# A helical minibinder on the strands of a DUF3568 family protein

The surface covered by this binder was a stretch of β-strands and adjoining loops on a DUF3568 family protein from unclassified Opitutaceae. It offered valine, leucine and methionine side chains among polar and charged ones. The binder was a three-helix protein of 85 residues.

Target sequence: MTMKIPLVLSATLAVSALVTGCKTVDVSSRESGSMQAVYQYGEFSMLLNGTAPAAAAAAEAAIKELDLYAVSKKLNTYDAELVARTRKDQKVTIAINEVNSRQTMIKIRVGATGDLAVSRQIYDAVERNMAAGDKPAH

Starting binder: SLKEKIKLLKKMVKKLIKKIEKKGGNSQESRNILNNLKNLQEILDSLQERVEKAEKKDKDEKEKKSFEEMIQFLFMMILFLAQQV

This is the structural model for those sequences.
Amino acid sequence: MTMKIPLVLSATLAVSALVTGCKTVDVSSRESGSMQAVYQYGEFSMLLNGTAPAAAAAAEAAIKELDLYAVSKKLNTYDAELVARTRKDQKVTIAINEVNSRQTMIKIRVGATGDLAVSRQIYDAVERNMAAGDKPAH
Amino acid sequence: SLKEKIKLLKKMVKKLIKKIEKKGGNSQESRNILNNLKNLQEILDSLQERVEKAEKKDKDEKEKKSFEEMIQFLFMMILFLAQQV
């Protein structure tokens, strides 16, 4: 009985959403509490509360905070891409896509096959830097 | 089509909102779930508007792929929240 409705709805969307390796990961969101990140194909995806420029600025600050080597950045009005390297020479790609004026999606990949722990660490740093950037002293 | 997928996701969110409101819970957990569902509703409304504008103009294939990725992410979030309701 408990599976009737979810099974039918899942079957309707399953054709477009069945992607091998798709799973959710619990992350702390300072504002939402129990929001989930999606880890799929080695990419860590999450929503941020803010605009794409704010998220890009926070990602730049996170790269510096975590002592990563910045390689390149492409900054547009509604999207951005930042590339960096870790001390172990893993490539870090941060893709930012604004959904609306309040919410932006961030995707993080570390290395060719992904690294969930490092990606989580980068996300946490981005989130910290978004909160600091949103609150001027006075 | 992207429009039909968004419509289905909006229906799923609306059903979940009705379900949690019908239960009448006033716990912090229930309020958090409801807030997340309302957030998803706003996101889906914004995405639907962007998809409709893109379909009326000659579409960029890169933009279409971006919409599909956003829809997939939102579907996973809705399924996660459905398990909590």

Nothing was measured at the bench; all structures and all effects on binding were a model's predictions.

At the start, binder helix 2 made largely polar contacts along the target segment from Glu98 to Gln103. Helix 3 laid Met70, Phe73, Met76, Met77 and Phe80 across the neighbouring surface, which included target Met35, Val38, Leu47 and Met105. Each round mutated the running best.

## Helix 3 and the loop before it

In round 1, E69A, Q72W, F75T and M76E together kept predicted binding steady. Binder Ala69 gave up a salt bridge to target Lys107, and Trp72 lay against target Gln40 where glutamine had formed a hydrogen bond. Binder Glu76 retained target Val38 but lost Cys22, while position 75 stayed off the interface. The pose shifted and binder Ser66 gained a hydrogen bond to target Asn97, so gains may have offset losses. The starting design was retained.

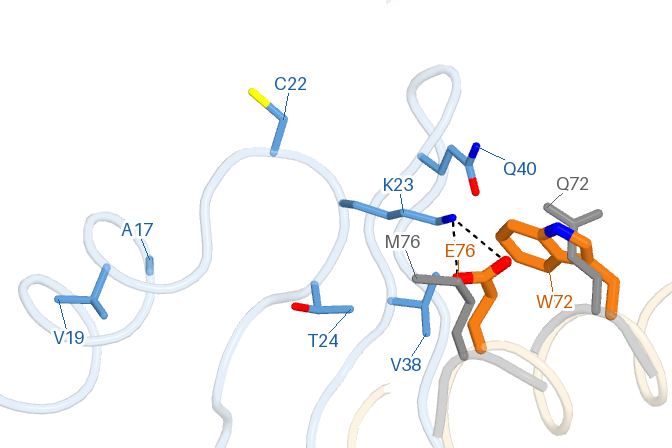
M76E and Q72W near target Cys22, Val38 and Gln40, with old side chains gray, new ones orange and target residues blue. Only one of the repeated predictions is pictured each time, with dashes for its possible hydrogen bonds; a bond that most other predictions lack is treated as absent in the text.

Round 2 compared F80I with the running best, and the computed outcome was positive for binding. Binder Phe80 had rested on target Gln36; isoleucine reached both Gln36 and Thr24. The pose shifted, again with a hydrogen bond from binder Ser66 to target Asn97. A compact, branched side chain may have let the helix settle better than the ring had. F80I was carried forward.

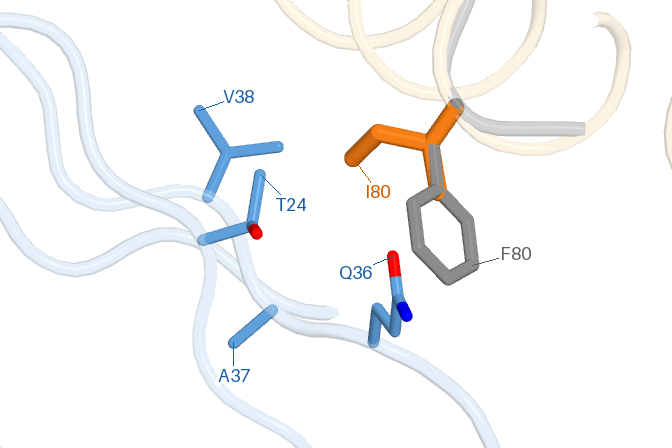
F80I beside target Thr24 and Gln36, with the old binder laid onto the new pose.

With D58G, in round 3, the binder was predicted to hold the target much as before. Neither aspartate nor glycine at this loop position made lasting contact with the target, and the mutation was not kept.

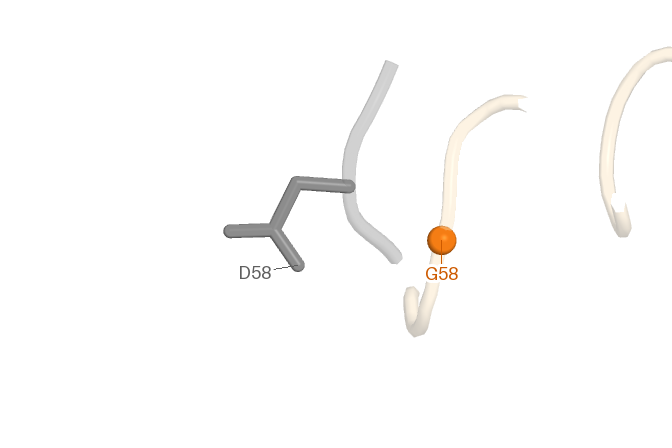
D58G, with no target residue close enough to be drawn.

## The contact faces of helices 2 and 3

By the model's reckoning, the E4G, I43A and F75G variant of round 4 was a far stronger binder than the running best. Binder Ile43 had lain against target Leu47, Val99 and Gln103, whereas Ala43 made a backbone hydrogen bond to Gln103. Binder Asn39 traded its earlier hydrogen bond to that glutamine for a backbone one, binder Glu42 settled against it, and binder Gln84 gained a hydrogen bond to target Gln36.

The small alanine plausibly let helix 2 close in around target Gln103. Binder positions 4 and 75 had no stable target contact before or after, but indirect effects could not be excluded, so the credit belonged to the set. All three mutations were carried forward.

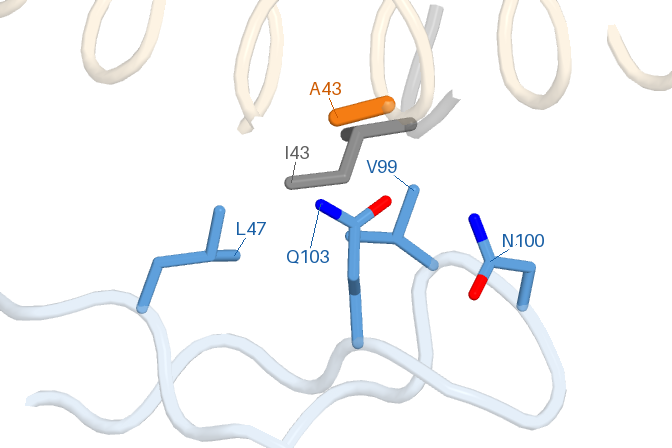
I43A among target Leu47, Val99, Asn100 and Gln103.

In round 5, S46D, F73W and L79V sharply lowered predicted binding and were discarded. Binder Ser46 had hydrogen-bonded to target Asn100, and Phe73 had nestled among target Val38, Ser45, Met46, Leu47 and Met105; binder Leu79 had no regular partner. The variant could not be placed reliably on the target, leaving its contacts unknown. Tryptophan may have been too large for the site, or aspartate a poor substitute for a small hydrogen-bond donor.

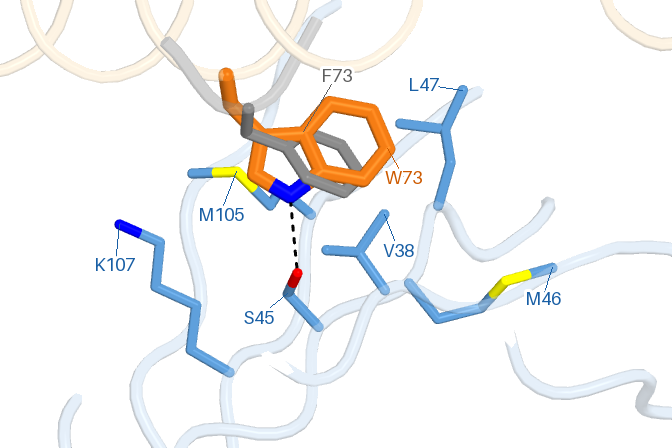
F73W with target Val38, Ser45, Met46, Leu47 and Met105.

Computed against the running best, E42K, Q72S, F73Y and I80V in round 6 were negative for binding. Binder Lys42 put a positive charge beside target Arg102, where glutamate had made a salt bridge. Binder Tyr73 kept the ring's contacts, reached target Ala37 and hydrogen-bonded to the backbone of target Gln36. Binder Val80 only grazed the target, where isoleucine had rested on target Cys22 and Thr24, and binder Ser72 added merely faint contacts.

The pose shifted, bringing helix 1 against the target's N-terminal stretch and breaking the hydrogen bond of binder Gln84. Charge repulsion and looser packing were plausible costs, though neither was isolated. The set was dropped.

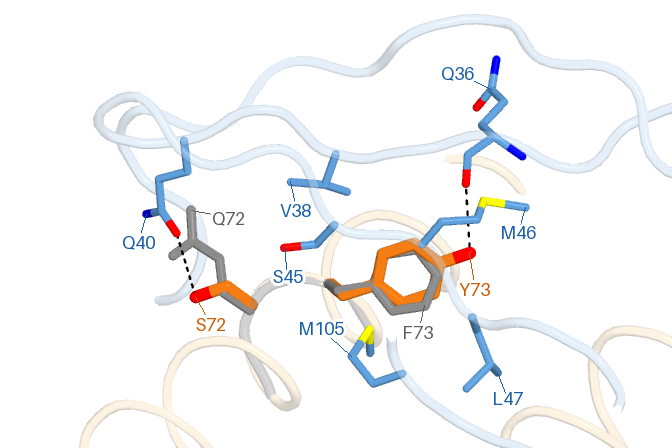
F73Y and Q72S near target Gln36, Val38, Gln40 and Met105, with the old binder laid onto the new pose.

## The polar rim and its neighbours

Carrying N32D, R50V, Q83E and Q84N, the round 7 binder was expected to hold the target far more loosely. Binder Arg50 had hydrogen-bonded to the backbone of target Glu98 and Val99, which a valine side chain cannot do. Binder Gln83 and Gln84 had hydrogen-bonded to target Ser16 and Gln36 respectively, and their replacements found no steady partners. Binder position 32 remained marginal. New packing elsewhere apparently failed to repay the lost bonds, and the mutations were rejected.

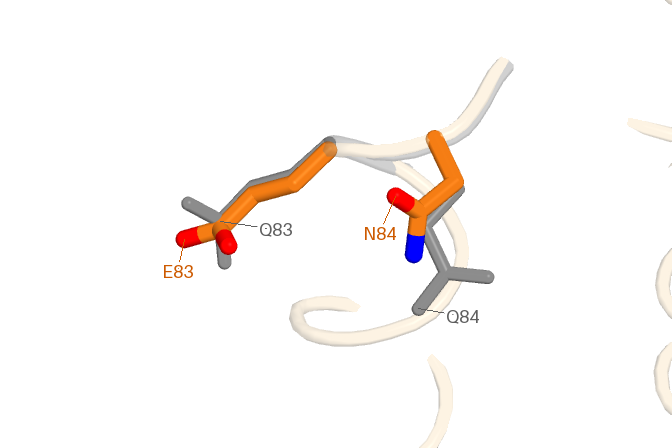
Q83E and Q84N, with the old binder laid onto the new pose and no target residue near enough to be drawn.

The model rated the M76D variant of round 8 about as good a binder as the running best. Binder Met76 had touched target Cys22; aspartate lay against target Val38 instead, while binder Met77 lost its contact with that valine. The position evidently tolerated a charge without profiting from it. Methionine stayed.

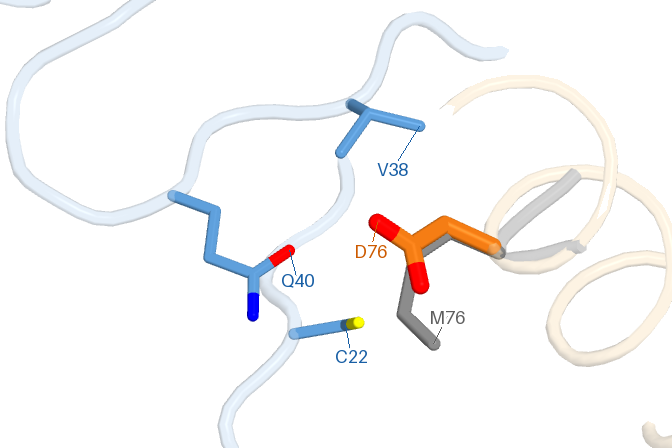
M76D beside target Cys22, Val38 and Gln40.

In round 9, E42K, E69M, M76K and Q83R left predicted binding about level. The binder lost its salt bridges to target Arg102 and Lys107 and its hydrogen bond to target Ser16. In exchange, binder Met69 lay against target Asn97 and Met105, and Lys76 stretched over target Val38 to hydrogen-bond with Gln40. These long side chains may have made up for the lost polar contacts. None of the mutations was adopted.

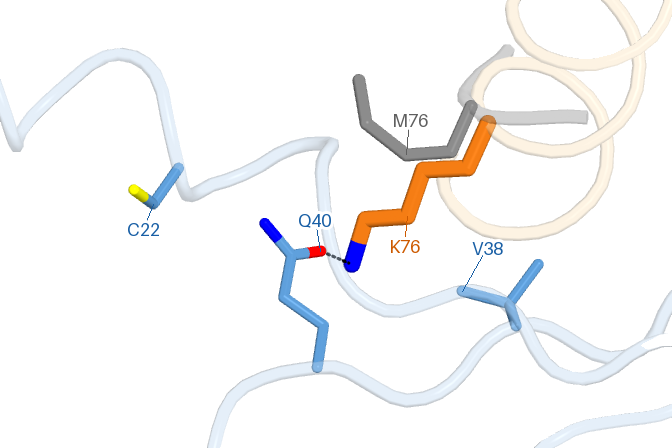
M76K beside target Cys22, Val38 and Gln40.

Round 10 set N36D, E42Q and R50M against the running best, with a negative computed outcome for binding. Binder Asp36 had only a weak hold on target Met35, where asparagine had rested, and neutral Gln42 could not form the salt bridge to target Arg102. Binder Met50 touched target Val99 but lacked arginine's hydrogen bonds to the backbone. Helix 2 thus seemed to have loosened along its length, and the set was abandoned.

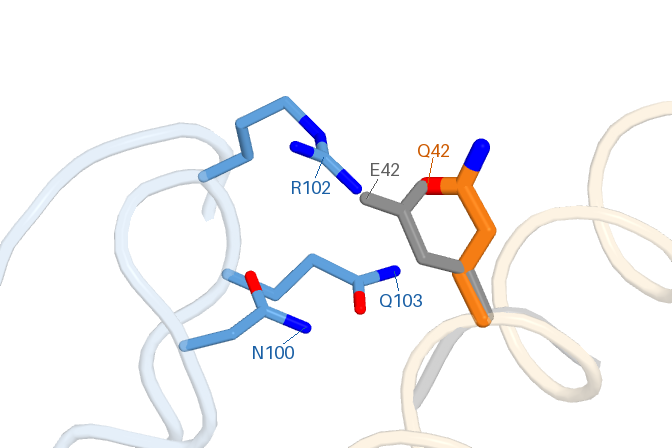
E42Q near target Asn100, Arg102 and Gln103.

With L81Q, in round 11, modelled binding resembled that of the running best. Binder Leu81 had no persistent target contact, and glutamine merely brushed target Met35. Leucine was retained.

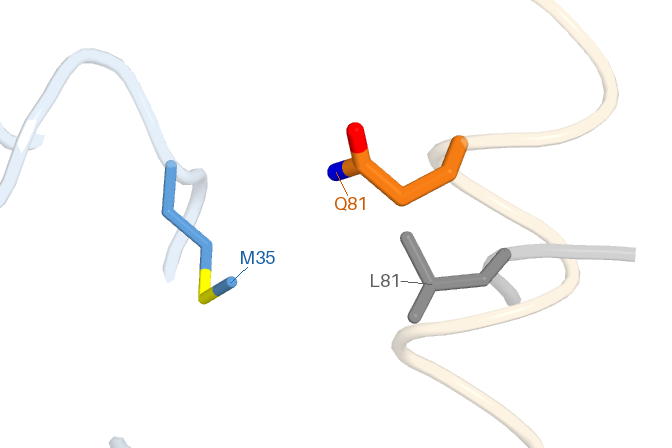
L81Q beside target Met35.

By the model's estimate, the R50Q, E69K and L79Y variant of round 12 was a weaker binder. Binder Gln50 kept a hydrogen bond to the backbone of target Val99 but lost that to Glu98. Binder Lys69 replaced the salt bridge to target Lys107 with a glancing approach between like charges. New contacts from binder Tyr79 to target Val19 and from binder Met76 to target Gln40 seemingly did not compensate. The running best stood.

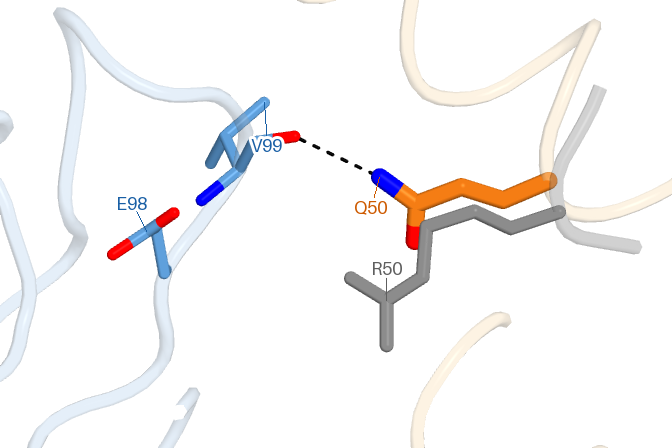
R50Q beside target Glu98 and Val99.

In round 13, N32Q, L40I and E69Q held predicted binding steady and were not kept. Binder Gln69 hydrogen-bonded to target Lys107, suggesting that a neutral acceptor could stand in for the salt bridge. On the binder, position 32 remained marginal and position 40 out of contact, while Leu47 came to rest against the target's Val99.

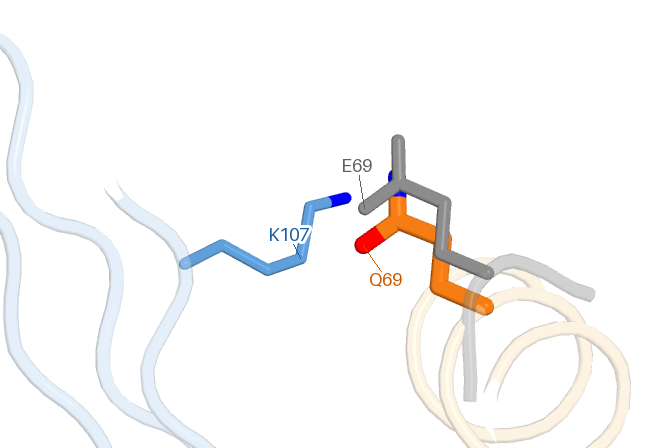
E69Q beside target Lys107.

## The hydrophobic centre

For N39Q, S66T, F73L and M76D in round 14, the computed comparison was positive for binding. Binder Gln39 kept the backbone hydrogen bond to target Gln103 and extended to target Met35. Binder Thr66 sat against target Asn97, which serine had only skimmed. Binder Leu73 preserved the phenylalanine's contacts except target Leu47, and binder Met77 moved from target Val38 to Met46 and Leu47. Binder Asp76 exchanged target Cys22 for Val38, and binder Glu69 drew against target Lys107.

The smaller leucine may have allowed its neighbours to repack more closely. M76D alone had been neutral, which pointed to the other mutations or to the combination. All four were carried forward.

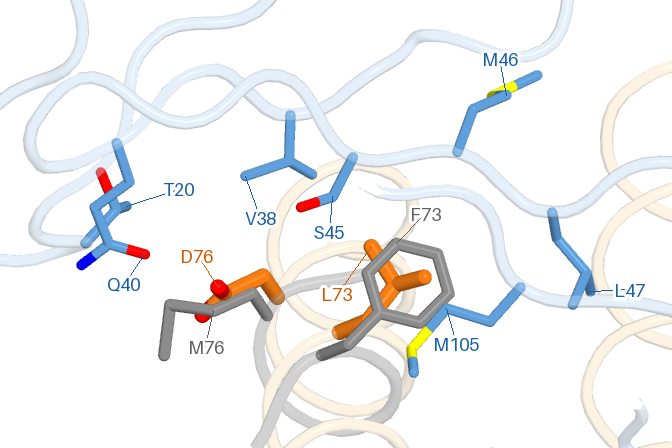
F73L and M76D among target Val38, Gln40, Met46, Leu47 and Met105.

## The binder's framework and the interface edge

With K59G, in round 15, the binder was predicted to grip the target about as well as the new running best. This loop position made no sustained target contact as lysine or as glycine, and lysine stayed.

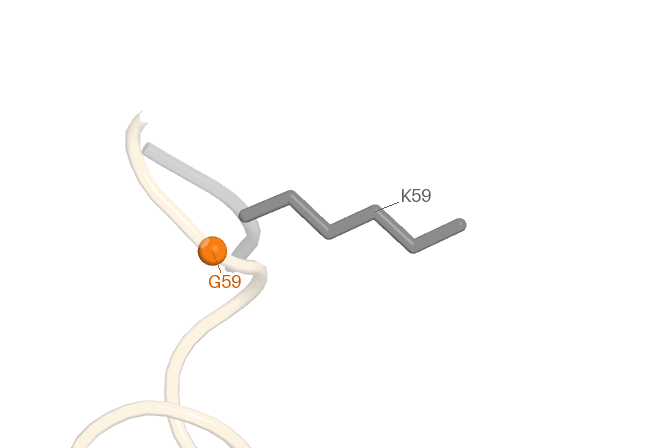
K59G, with the old binder laid onto the new pose and no target residue close enough to be drawn.

The model judged the E61P variant of round 16 a comparable binder. Neither residue engaged the target, although binder Ile80 gained contact with target Gln36. Proline usually disrupts helices, but was probably tolerated because it lay near the beginning of helix 3. It was not adopted.

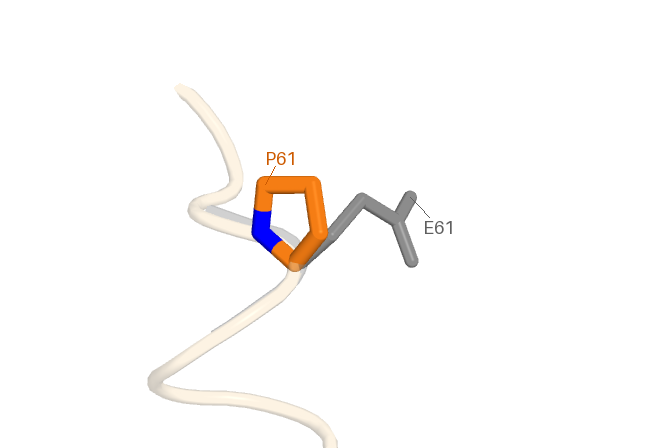
E61P, with the old binder laid onto the new pose and no target residue within drawing range.

In round 17, I78V left predicted binding essentially unchanged and was set aside. Binder position 78 stayed off the interface. Elsewhere, binder Asn36 gained a hydrogen bond to the backbone of target Ser34 and Ile80 met target Gln36, while binder Glu69 lost its packing against target Lys107.

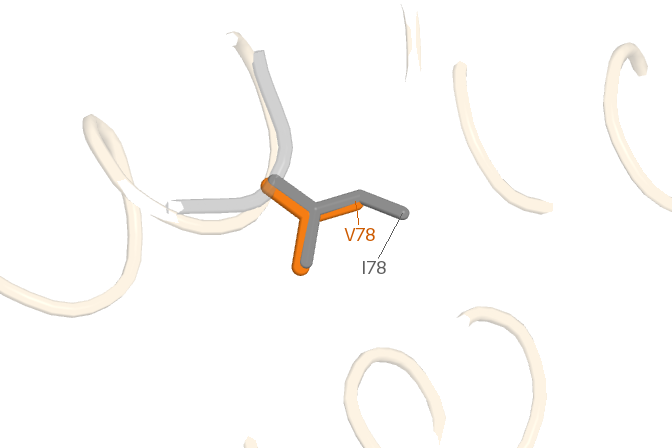
I78V, with no target residue near enough to be drawn.

Round 18 compared K5Q, K22A and R50K with the running best, and the computed outcome was flat for binding. The helix 1 positions had no steady target contact in either form. Binder Lys50 lost arginine's hydrogen bonds to the target backbone but lay against target Val99, as did binder Ser46. Those bonds therefore seemed dispensable here, perhaps because a long, positive side chain remained. The mutations were not kept.

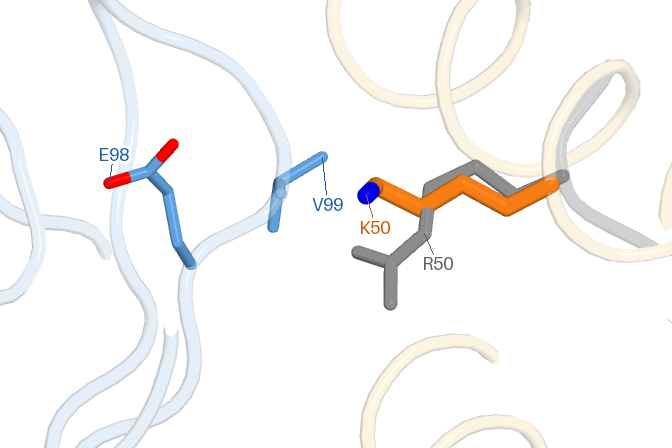
R50K beside target Glu98 and Val99.

## The assembled interface

The overall best was the round 14 design, predicted to bind far better than the start. It carried E4G, N39Q, I43A, S66T, F73L, F75G, M76D and I80 from the F80I mutation.

Final binder: SLKGKIKLLKKMVKKLIKKIEKKGGNSQESRNILNNLKQLQEALDSLQERVEKAEKKDKDEKEKKTFEEMIQLLGDMILILAQQV

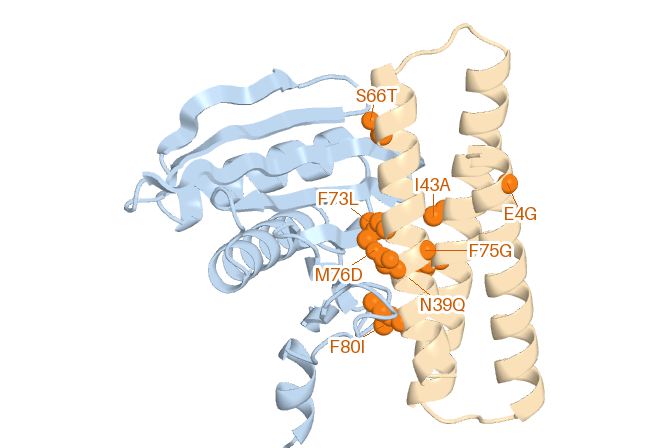
The whole final complex, with the target pale blue, the binder pale orange and side chains that differ from the start as orange spheres.

On binder helix 3, the predictions favored moderately sized nonpolar side chains: Met70, Leu73 and Met77 over target Met35, Val38, Met46, Leu47, Val99 and Met105. Binder Thr66 against target Asn97 and Ile80 against target Thr24 flanked this centre. Only the isoleucine was shown to help on its own. Binder position 76 accepted either charge, and position 69 accepted glutamate, glutamine or, alongside new contacts, a nonpolar residue.

On binder helix 2, they favored a small residue at 43 beside target Gln103, amides at 36 and 39 against target Met35, serine at 46 for target Asn100, and a long, positive side chain at 50 near target Val99. Binder Glu42 suited target Arg102, although one variant lost that salt bridge without a net cost.

The changes to avoid were inferred from groups of mutations. On the binder, the predictions went against sets that enlarged the ring at 73, put aspartate at 46 or lysine at 69, removed the charge at 50, or replaced both glutamines at 83 and 84.